The starting design is a nanobody set against a bacterial SnoaL-like domain-containing protein, which it meets with all three CDR loops and part of its framework. All structures and outcomes described here come from computation, and none has been measured. Residues are numbered sequentially along each chain, not by an antibody scheme.

The target sequence is MTESDFKEWLEKYLRPQEQRSADKIKEIFAEDGVYWWGPYGEPRQGVNAIYEHHRNALSHQEDIHYSYEILATTEAYGLARFYLKIKDHNPGAPNRYEGIFMVHLNEENKCTLFEEWYNFTTVDE

The starting nanobody is EVQLVESGGGLVQAGGSLRLSCVASGISTLSPFMAWYRQPPGNERDWVATIIYDRTRYADSVKGRFTVSRDNAKNTLYLQMNSLEPEDTATYYCWDYDDNIWGQGTLVTVSS

Structure prediction before any mutation:
Amino acid sequence: MTESDFKEWLEKYLRPQEQRSADKIKEIFAEDGVYWWGPYGEPRQGVNAIYEHHRNALSHQEDIHYSYEILATTEAYGLARFYLKIKDHNPGAPNRYEGIFMVHLNEENKCTLFEEWYNFTTVDE
Amino acid sequence: EVQLVESGGGLVQAGGSLRLSCVASGISTLSPFMAWYRQPPGNERDWVATIIYDRTRYADSVKGRFTVSRDNAKNTLYLQMNSLEPEDTATYYCWDYDDNIWGQGTLVTVSS
């Protein structure tokens, strides 16, 4: 993939979430896409499961802000370092995240495999 | 559907101990991000403890007395409560961050 295609995909992935919307998920993930949000959990398989996962997480978050740096692109995947600030509805939940996205895109620029690794903390505001 | 069921609540005298369990069903592996909250009678729901992967955090009021842990083979989240005080009286709930679901709660009553 090109860096430009990866950046466009990341914008379509991240900016709707800042508006608490998962609506773009079904447009940018392949129907049989796979989403890994942690090393222990069961991956979300298929675009509908990926959509529901994001919608459920967004339902308790607000004031969402993402930034990122593209680290690399290859033929198969792109790597980005991300930073996330949120306000969670539930006290004590993490409100700062940083980590890595690894994103595989097909020829239609839809994600077929998404993996993330992250650190987190809670900052009093 | 993912469901959370708490158990292990009951009546205990001050200074006693209880272990609460939260069993997840409808999923093969417990969510990495789980938390315990409690609601004292007539009050708002308060945060108690969080576990994210292996990292734990506690409210100041319970630090040193309560321990959150998980057993992924049993899809179970635990809250070990030691040195219980009457102020710990509440309905205790577990929360799954990624699915945004809550258990039904288990009542803990600590008598003097």

CDR1 reaches target W37, E42 and P94. CDR2 lies over the target's G38–Y40 loop and the strand bearing Y118 and F120. CDR3 meets the helix carrying target H53 and H60, and its D99 forms a salt bridge with target R44. Framework Y37, W47 and W102 rest against the target's N90–G92 loop. Each design is made from, and compared with, the best so far, called the parent.

With S28L + R57Y + D99T, the nanobody is predicted to bind far more loosely. No reliable pose emerges. In the parent, these side chains make hydrogen bonds to target E42 and T122 and the salt bridge to R44. Leucine cannot hydrogen bond through its side chain and threonine has no charge, so lost polar pairing is a plausible cause.

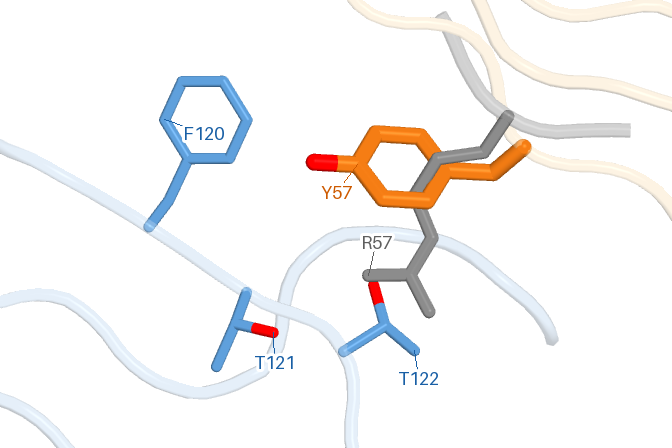
R57Y is shown beside target F120, T121 and T122, with the old side chain gray, the new one orange and target residues blue. Only one of the repeated predictions is pictured each time, with dashes for its possible hydrogen bonds; the text counts only contacts that most of the models share.

The binding prediction for S28T + I52F + R55E + R57Q is essentially no change. T28 keeps a hydroxyl bonded to target E42, and the larger F52 reaches target Y118 as well as F120. However, E55 loses its hold on F120, and Q57 gives up the bond to T122. Gains and losses may cancel, and the parent stays.

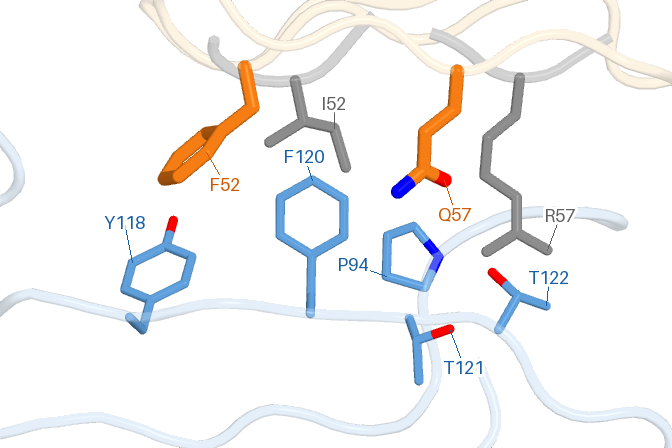
I52F and R57Q are shown near target Y118, F120 and T122.

P32I + Y53Q + R55K + D98T likely makes the binder neither tighter nor looser. I32 rests on target W37 as proline did, and T98 touches W37 in addition to H53. Q53 keeps only target Y40 of the tyrosine's many partners, while K55 leaves F120. The broad contact of binder Y53 therefore seems dispensable.

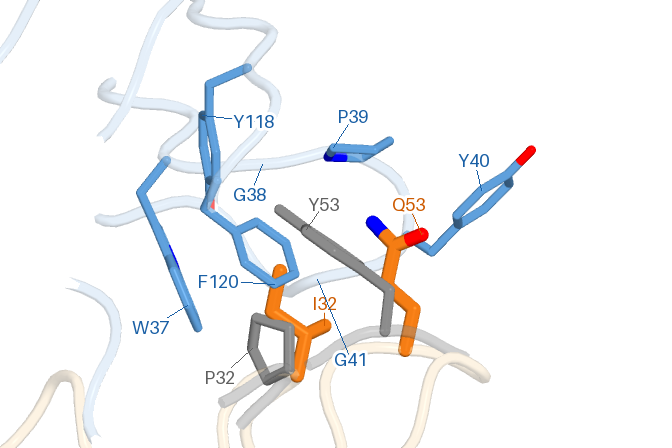
Y53Q and P32I are shown with target W37 through G41.

When F33Y + Y53L + D98E + N100H is modeled, it appears to impair binding severely. The complex is too uncertain for new contacts to be read. The edits disturb residues lying against target P94, the G38–Y40 loop, H53 and H60, and none can be singled out.

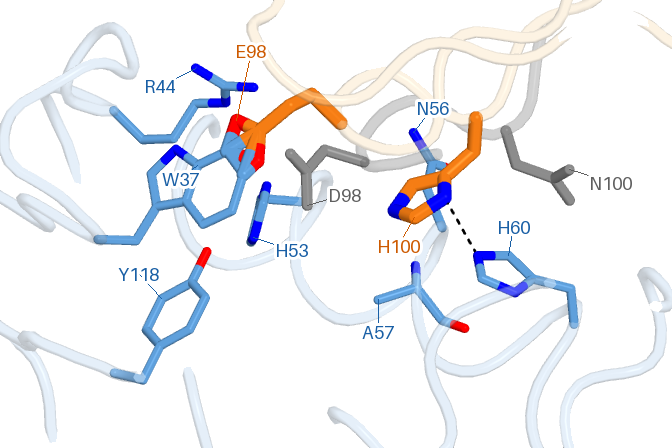
N100H and D98E are shown near target H53, N56 and H60.

Introduced into the parent, I52G + R55E + D98Y + D99E produces no net change in predicted binding. G52 and E55 only graze target F120. In CDR3, E99 preserves the salt bridge with R44, while Y98 adds packing on target W37 and a hydrogen bond to Y118. An aromatic ring here may offset the thinner CDR2 contact. The edits are not kept.

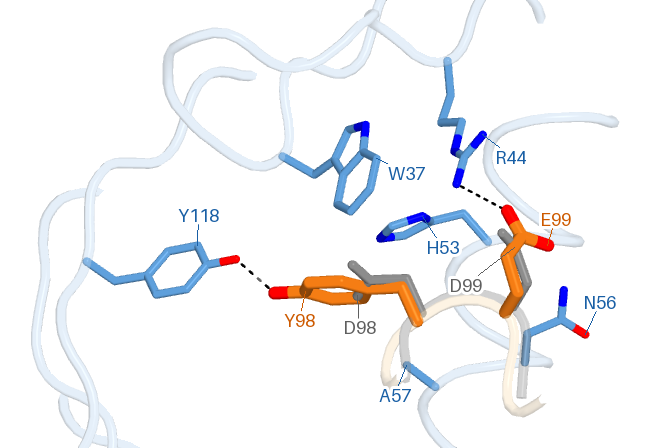
D98Y and D99E are shown with target W37, R44, H53 and Y118.

With T50H + R55W + Y97F + N100L, the nanobody is expected to bind much more weakly. Its placement is unresolved. The CDR3 edits remove polar groups that bonded to target Q61, Y97 and S59, while the CDR2 edits add bulk. Either could be responsible.

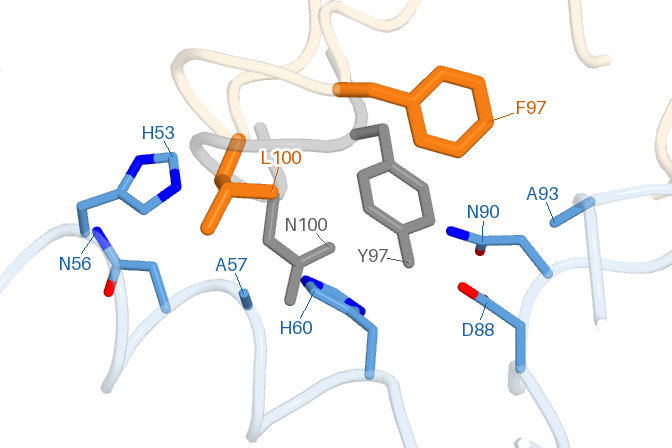
Y97F and N100L are shown near target A57, H60 and D88.

The prediction for P32L + D99N + N100T is a large loss. Again there is no dependable pose. Leucine replaces the proline on target W37, asparagine removes the charge facing R44, and threonine alters the partner of S59. The CDR3 polar contacts may matter, although they are not tested separately.

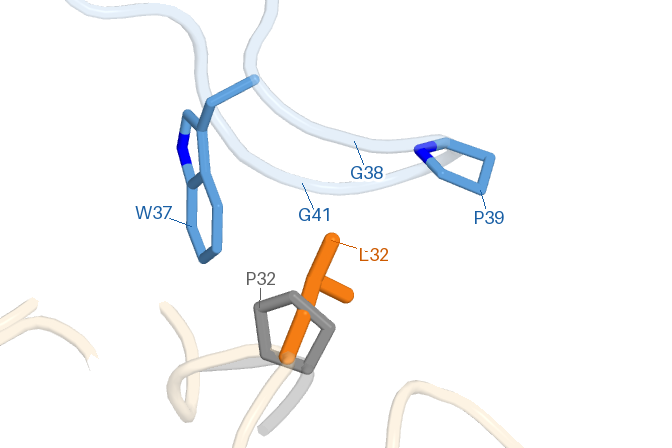
P32L is shown beside target W37, G38, P39 and G41.

S28T + F33M + I52F + R57Q likely makes a much tighter binder. Flexible M33 retains target P94 and also reaches F120, F52 spans target Y118 and F120, and T28 both bonds to and packs against E42. Q57 loses T122. The earlier design sharing three of these edits, but with R55E instead of F33M, was neutral, so methionine, the retained arginine or both probably make the difference. This design becomes the parent.

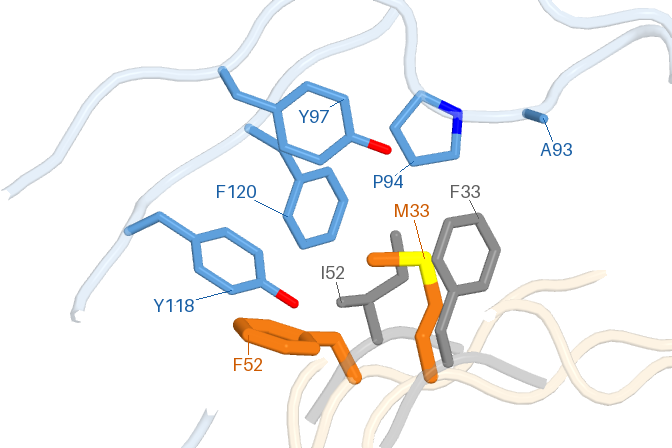
F33M and I52F are shown with target P94, Y118 and F120.

Modeling F52V + Y53I + D99Y + N100H suggests that it greatly impairs binding. No trustworthy pose results. Valine removes the ring that covered target Y118 and F120, and tyrosine cannot form the salt bridge with R44. The residues facing target Y40 and S59 change too, leaving the cause open.

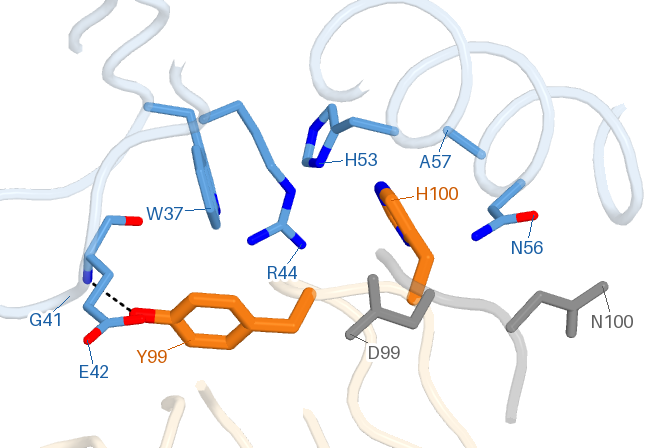
N100H and D99Y are shown near target R44, H53 and N56.

Introduced into the parent, Y53G + Y97V + D98W produces a gain in predicted binding. W98 lies against target W37, A57 and Y97 and hydrogen bonds to Y118, a largely aromatic setting that suits an indole. V97 surrenders the tyrosine's side-chain bonds but keeps the backbone bond to target H60. G53 hardly touches the target, yet binder P32 now reaches G38, P39 and G41, perhaps because the loop has more room. All three edits pass together into the new parent.

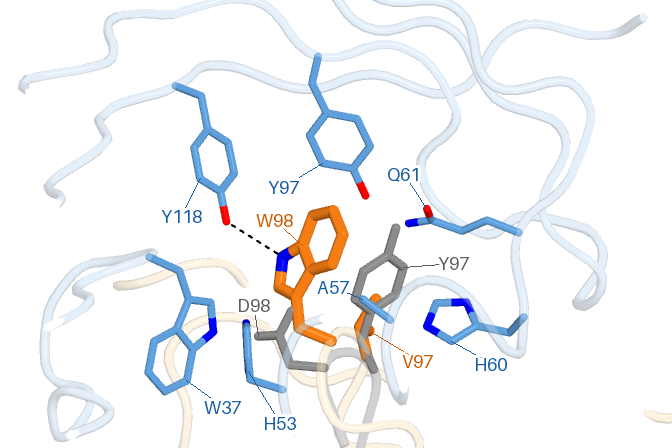
D98W and Y97V are shown with target W37, A57, H60, Y97 and Y118.

With T28S + F52Y + D54E + W95Y, the nanobody is predicted to bind more loosely. S28 bonds to target E42, and Y52 adds bonds to the backbone of target W37 and E116. Against this, E54 loses the hydrogen bond to Y40, Y95 barely reaches H60 and N90, and binder Y37 loses its bonds to the P91 and A93 backbone. The new bonds apparently do not repay these losses.

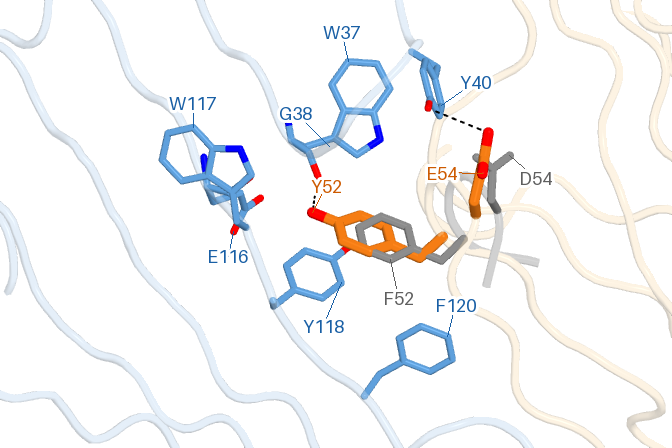
F52Y and D54E are shown near target W37, Y40, E116 and Y118.

The computed outcome for W95Q + V97N + W98M is a large loss. Q95 only brushes target N90, where tryptophan covered H60, N90 and A93, and binder Y37 again loses its bonds. N97 keeps the backbone bond to H60. M98 still touches target W37 but loses Y97 and the bond to Y118. Removing both broad rings probably leaves CDR3 poorly packed.

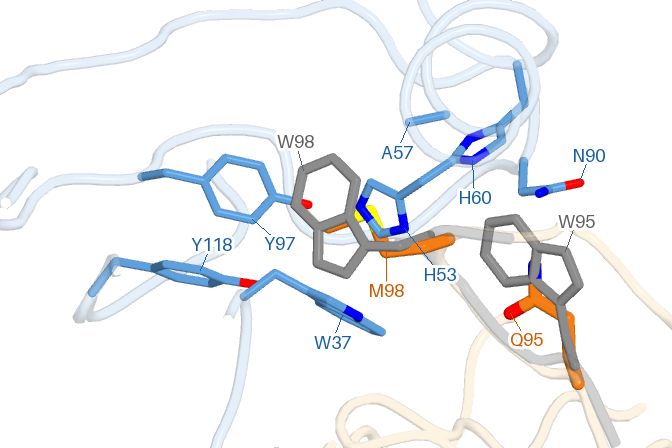
W98M and W95Q are shown with target W37, H60, N90, Y97 and Y118.

L30N + G53Y + V97R likely makes a far looser binder. N30 remains peripheral, while R97 gains a salt bridge to target D88 and bonds to target P94 and Y97. The restored Y53 packs on P39 and Y40, but binder P32 loses G38, P39 and G41. Crowding at this loop, or the cost of burying arginine, may outweigh the added contacts.

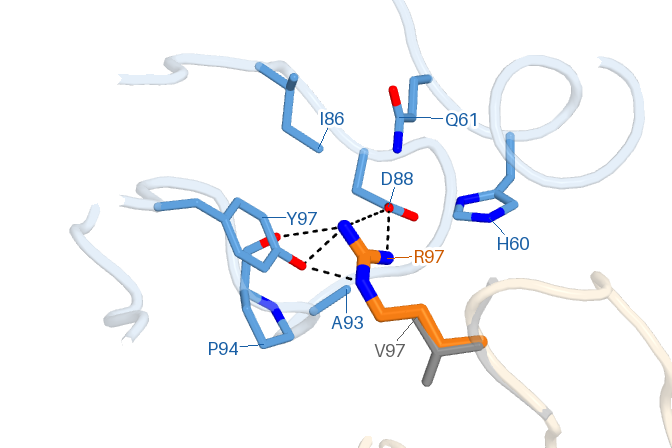
V97R is shown among target H60, D88, P94 and Y97.

In the model, F52G + V97Y + D99E + N100D appears to weaken binding sharply. Binder Y97 regains its bonds to target Q61 and Y97, E99 holds R44, and D100 holds S59. G52, however, abandons G38, P39 and Y118, and binder P32 loses part of its contact. Since glycine at 52 was tolerated in an earlier design, any cost it carries seems to depend on its neighbors.

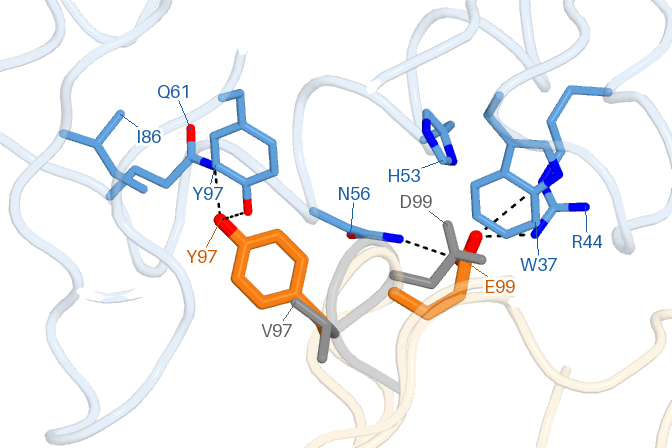
V97Y and D99E are shown near target R44, N56, Q61 and Y97.

Introduced into the parent, M33Y + F52I + V97Y + W98D produces a large predicted loss of binding. Y33 shifts from target P94 and F120 to W37 and Y97, and I52 loses G38 and P39. Binder Y97 bonds to Q61. D98 gains a salt bridge to R44 but gives up target Y97 and Y118. Polar gains again seem a poor exchange for the parent's packing.

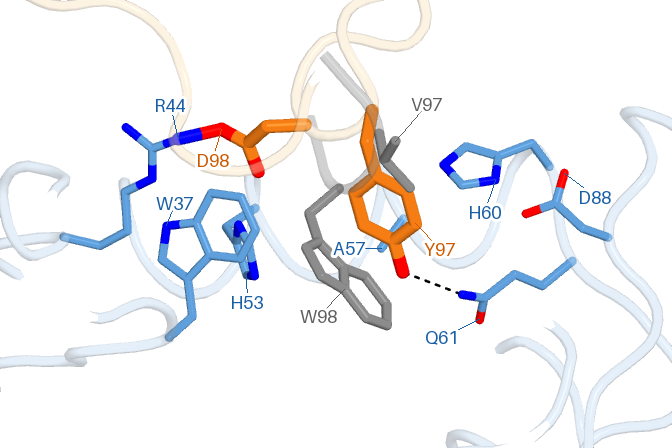
W98D and V97Y are shown with target W37, R44, H53, H60 and Q61.

With M33I + G53K + R55Y + W98E, binding is expected to be looser. I33 keeps target P94 and F120 and adds Y118, while Y55 trades a bond to N119 for packing on F120. K53 meets P39 and Y40 as binder P32 and F52 each lose a contact with that loop. E98 still bonds to Y118 but no longer packs on target A57 or Y97. Reduced packing at both sites is a possible cause.

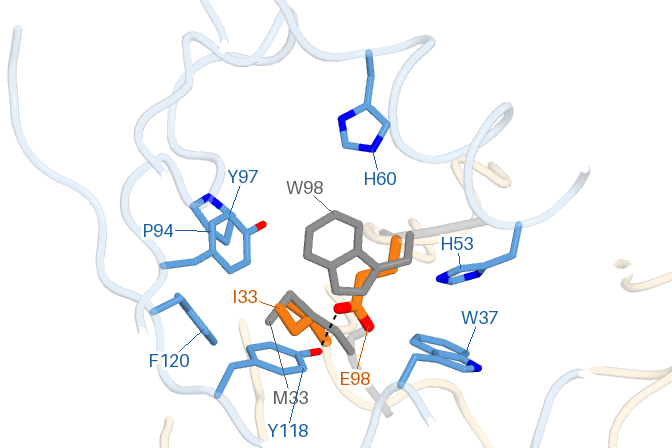
W98E and M33I are shown near target W37, P94, Y97 and Y118.

The prediction for F52L + R55I + D99E + N100F is a steep loss. The binder cannot be placed with confidence. The edits remove the ring over target Y118 and F120 and the side-chain bonding groups facing N119 and S59. E99 retains its charge, so the failure does not require neutralizing that position.

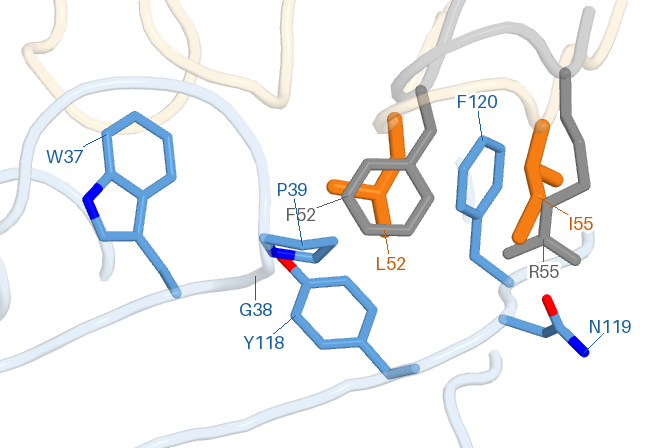
F52L and R55I are shown beside target Y118, N119 and F120.

T29Y + L30D + G53L + D54N likely makes the binder much looser. Y29 finds no stable partner, and D30 brings a negative charge close to target E42, which should repel it. L53 touches Y40, but N54 loses that residue, and binder P32 again loses G38, P39 and G41. The fit along this loop appears to deteriorate as a whole.

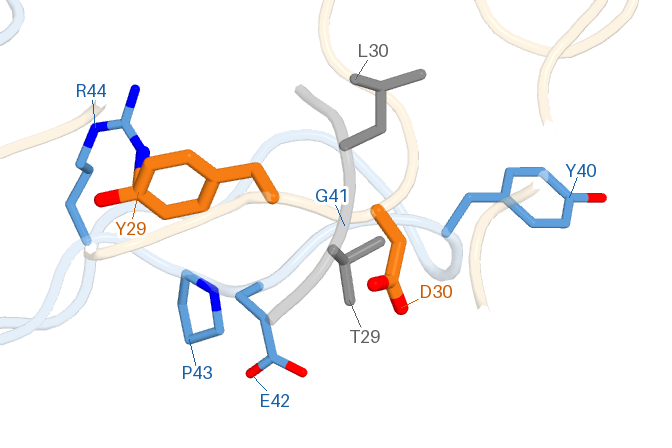
L30D and T29Y are shown near target Y40, G41 and E42.

When T28F + L30F + G53A + N100T is modeled, it appears to impair binding greatly. No credible pose is available to explain why. The edits enlarge three residues that only skim target P39–E42 and replace the asparagine bonded to S59.

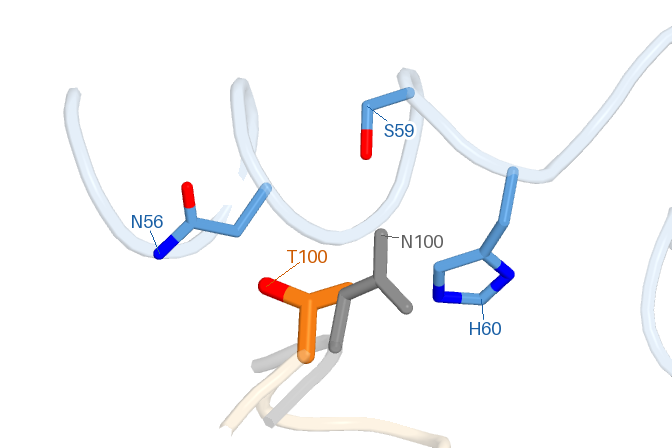
N100T is shown with target N56, S59 and H60.

The best design overall carries S28T + F33M + I52F + Y53G + R57Q + Y97V + D98W. It has a confidently modeled interface and is predicted to bind far more tightly than the start.

Its sequence is EVQLVESGGGLVQAGGSLRLSCVASGITTLSPMMAWYRQPPGNERDWVATIFGDRTQYADSVKGRFTVSRDNAKNTLYLQMNSLEPEDTATYYCWDVWDNIWGQGTLVTVSS

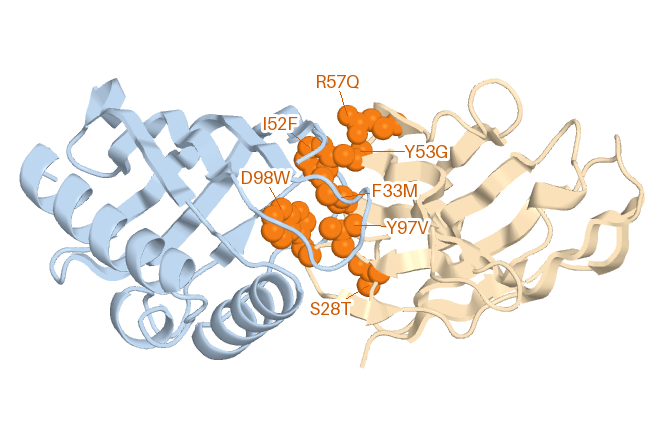
The whole final complex is shown with the target pale blue, the binder pale orange and side chains that differ from the start as orange spheres.

The predictions favor close hydrophobic packing on this target, though grouped edits make every single-position preference an inference. The favored binder has tryptophan at 98 among target W37, A57 and Y97, and tryptophan at 95 across H60, N90 and A93, beside framework Y37 and its bonds to the target backbone. Methionine at 33 and phenylalanine at 52 share target F120. Glycine at 53 appears to let binder P32 settle on the G38–G41 loop, and a compact valine suffices at 97, where the backbone supplies the bond to H60.

The favored polar residues are an acid at 99 for target R44, aspartate at 54 for Y40 and asparagine at 100 for S59. Every design that replaces N100 or neutralizes D99 is predicted to bind far more weakly. The predictions also argue against shrinking either CDR3 tryptophan, restoring a side chain at 53, placing an acid near target E42, or giving up packing to gain extra hydrogen bonds and salt bridges.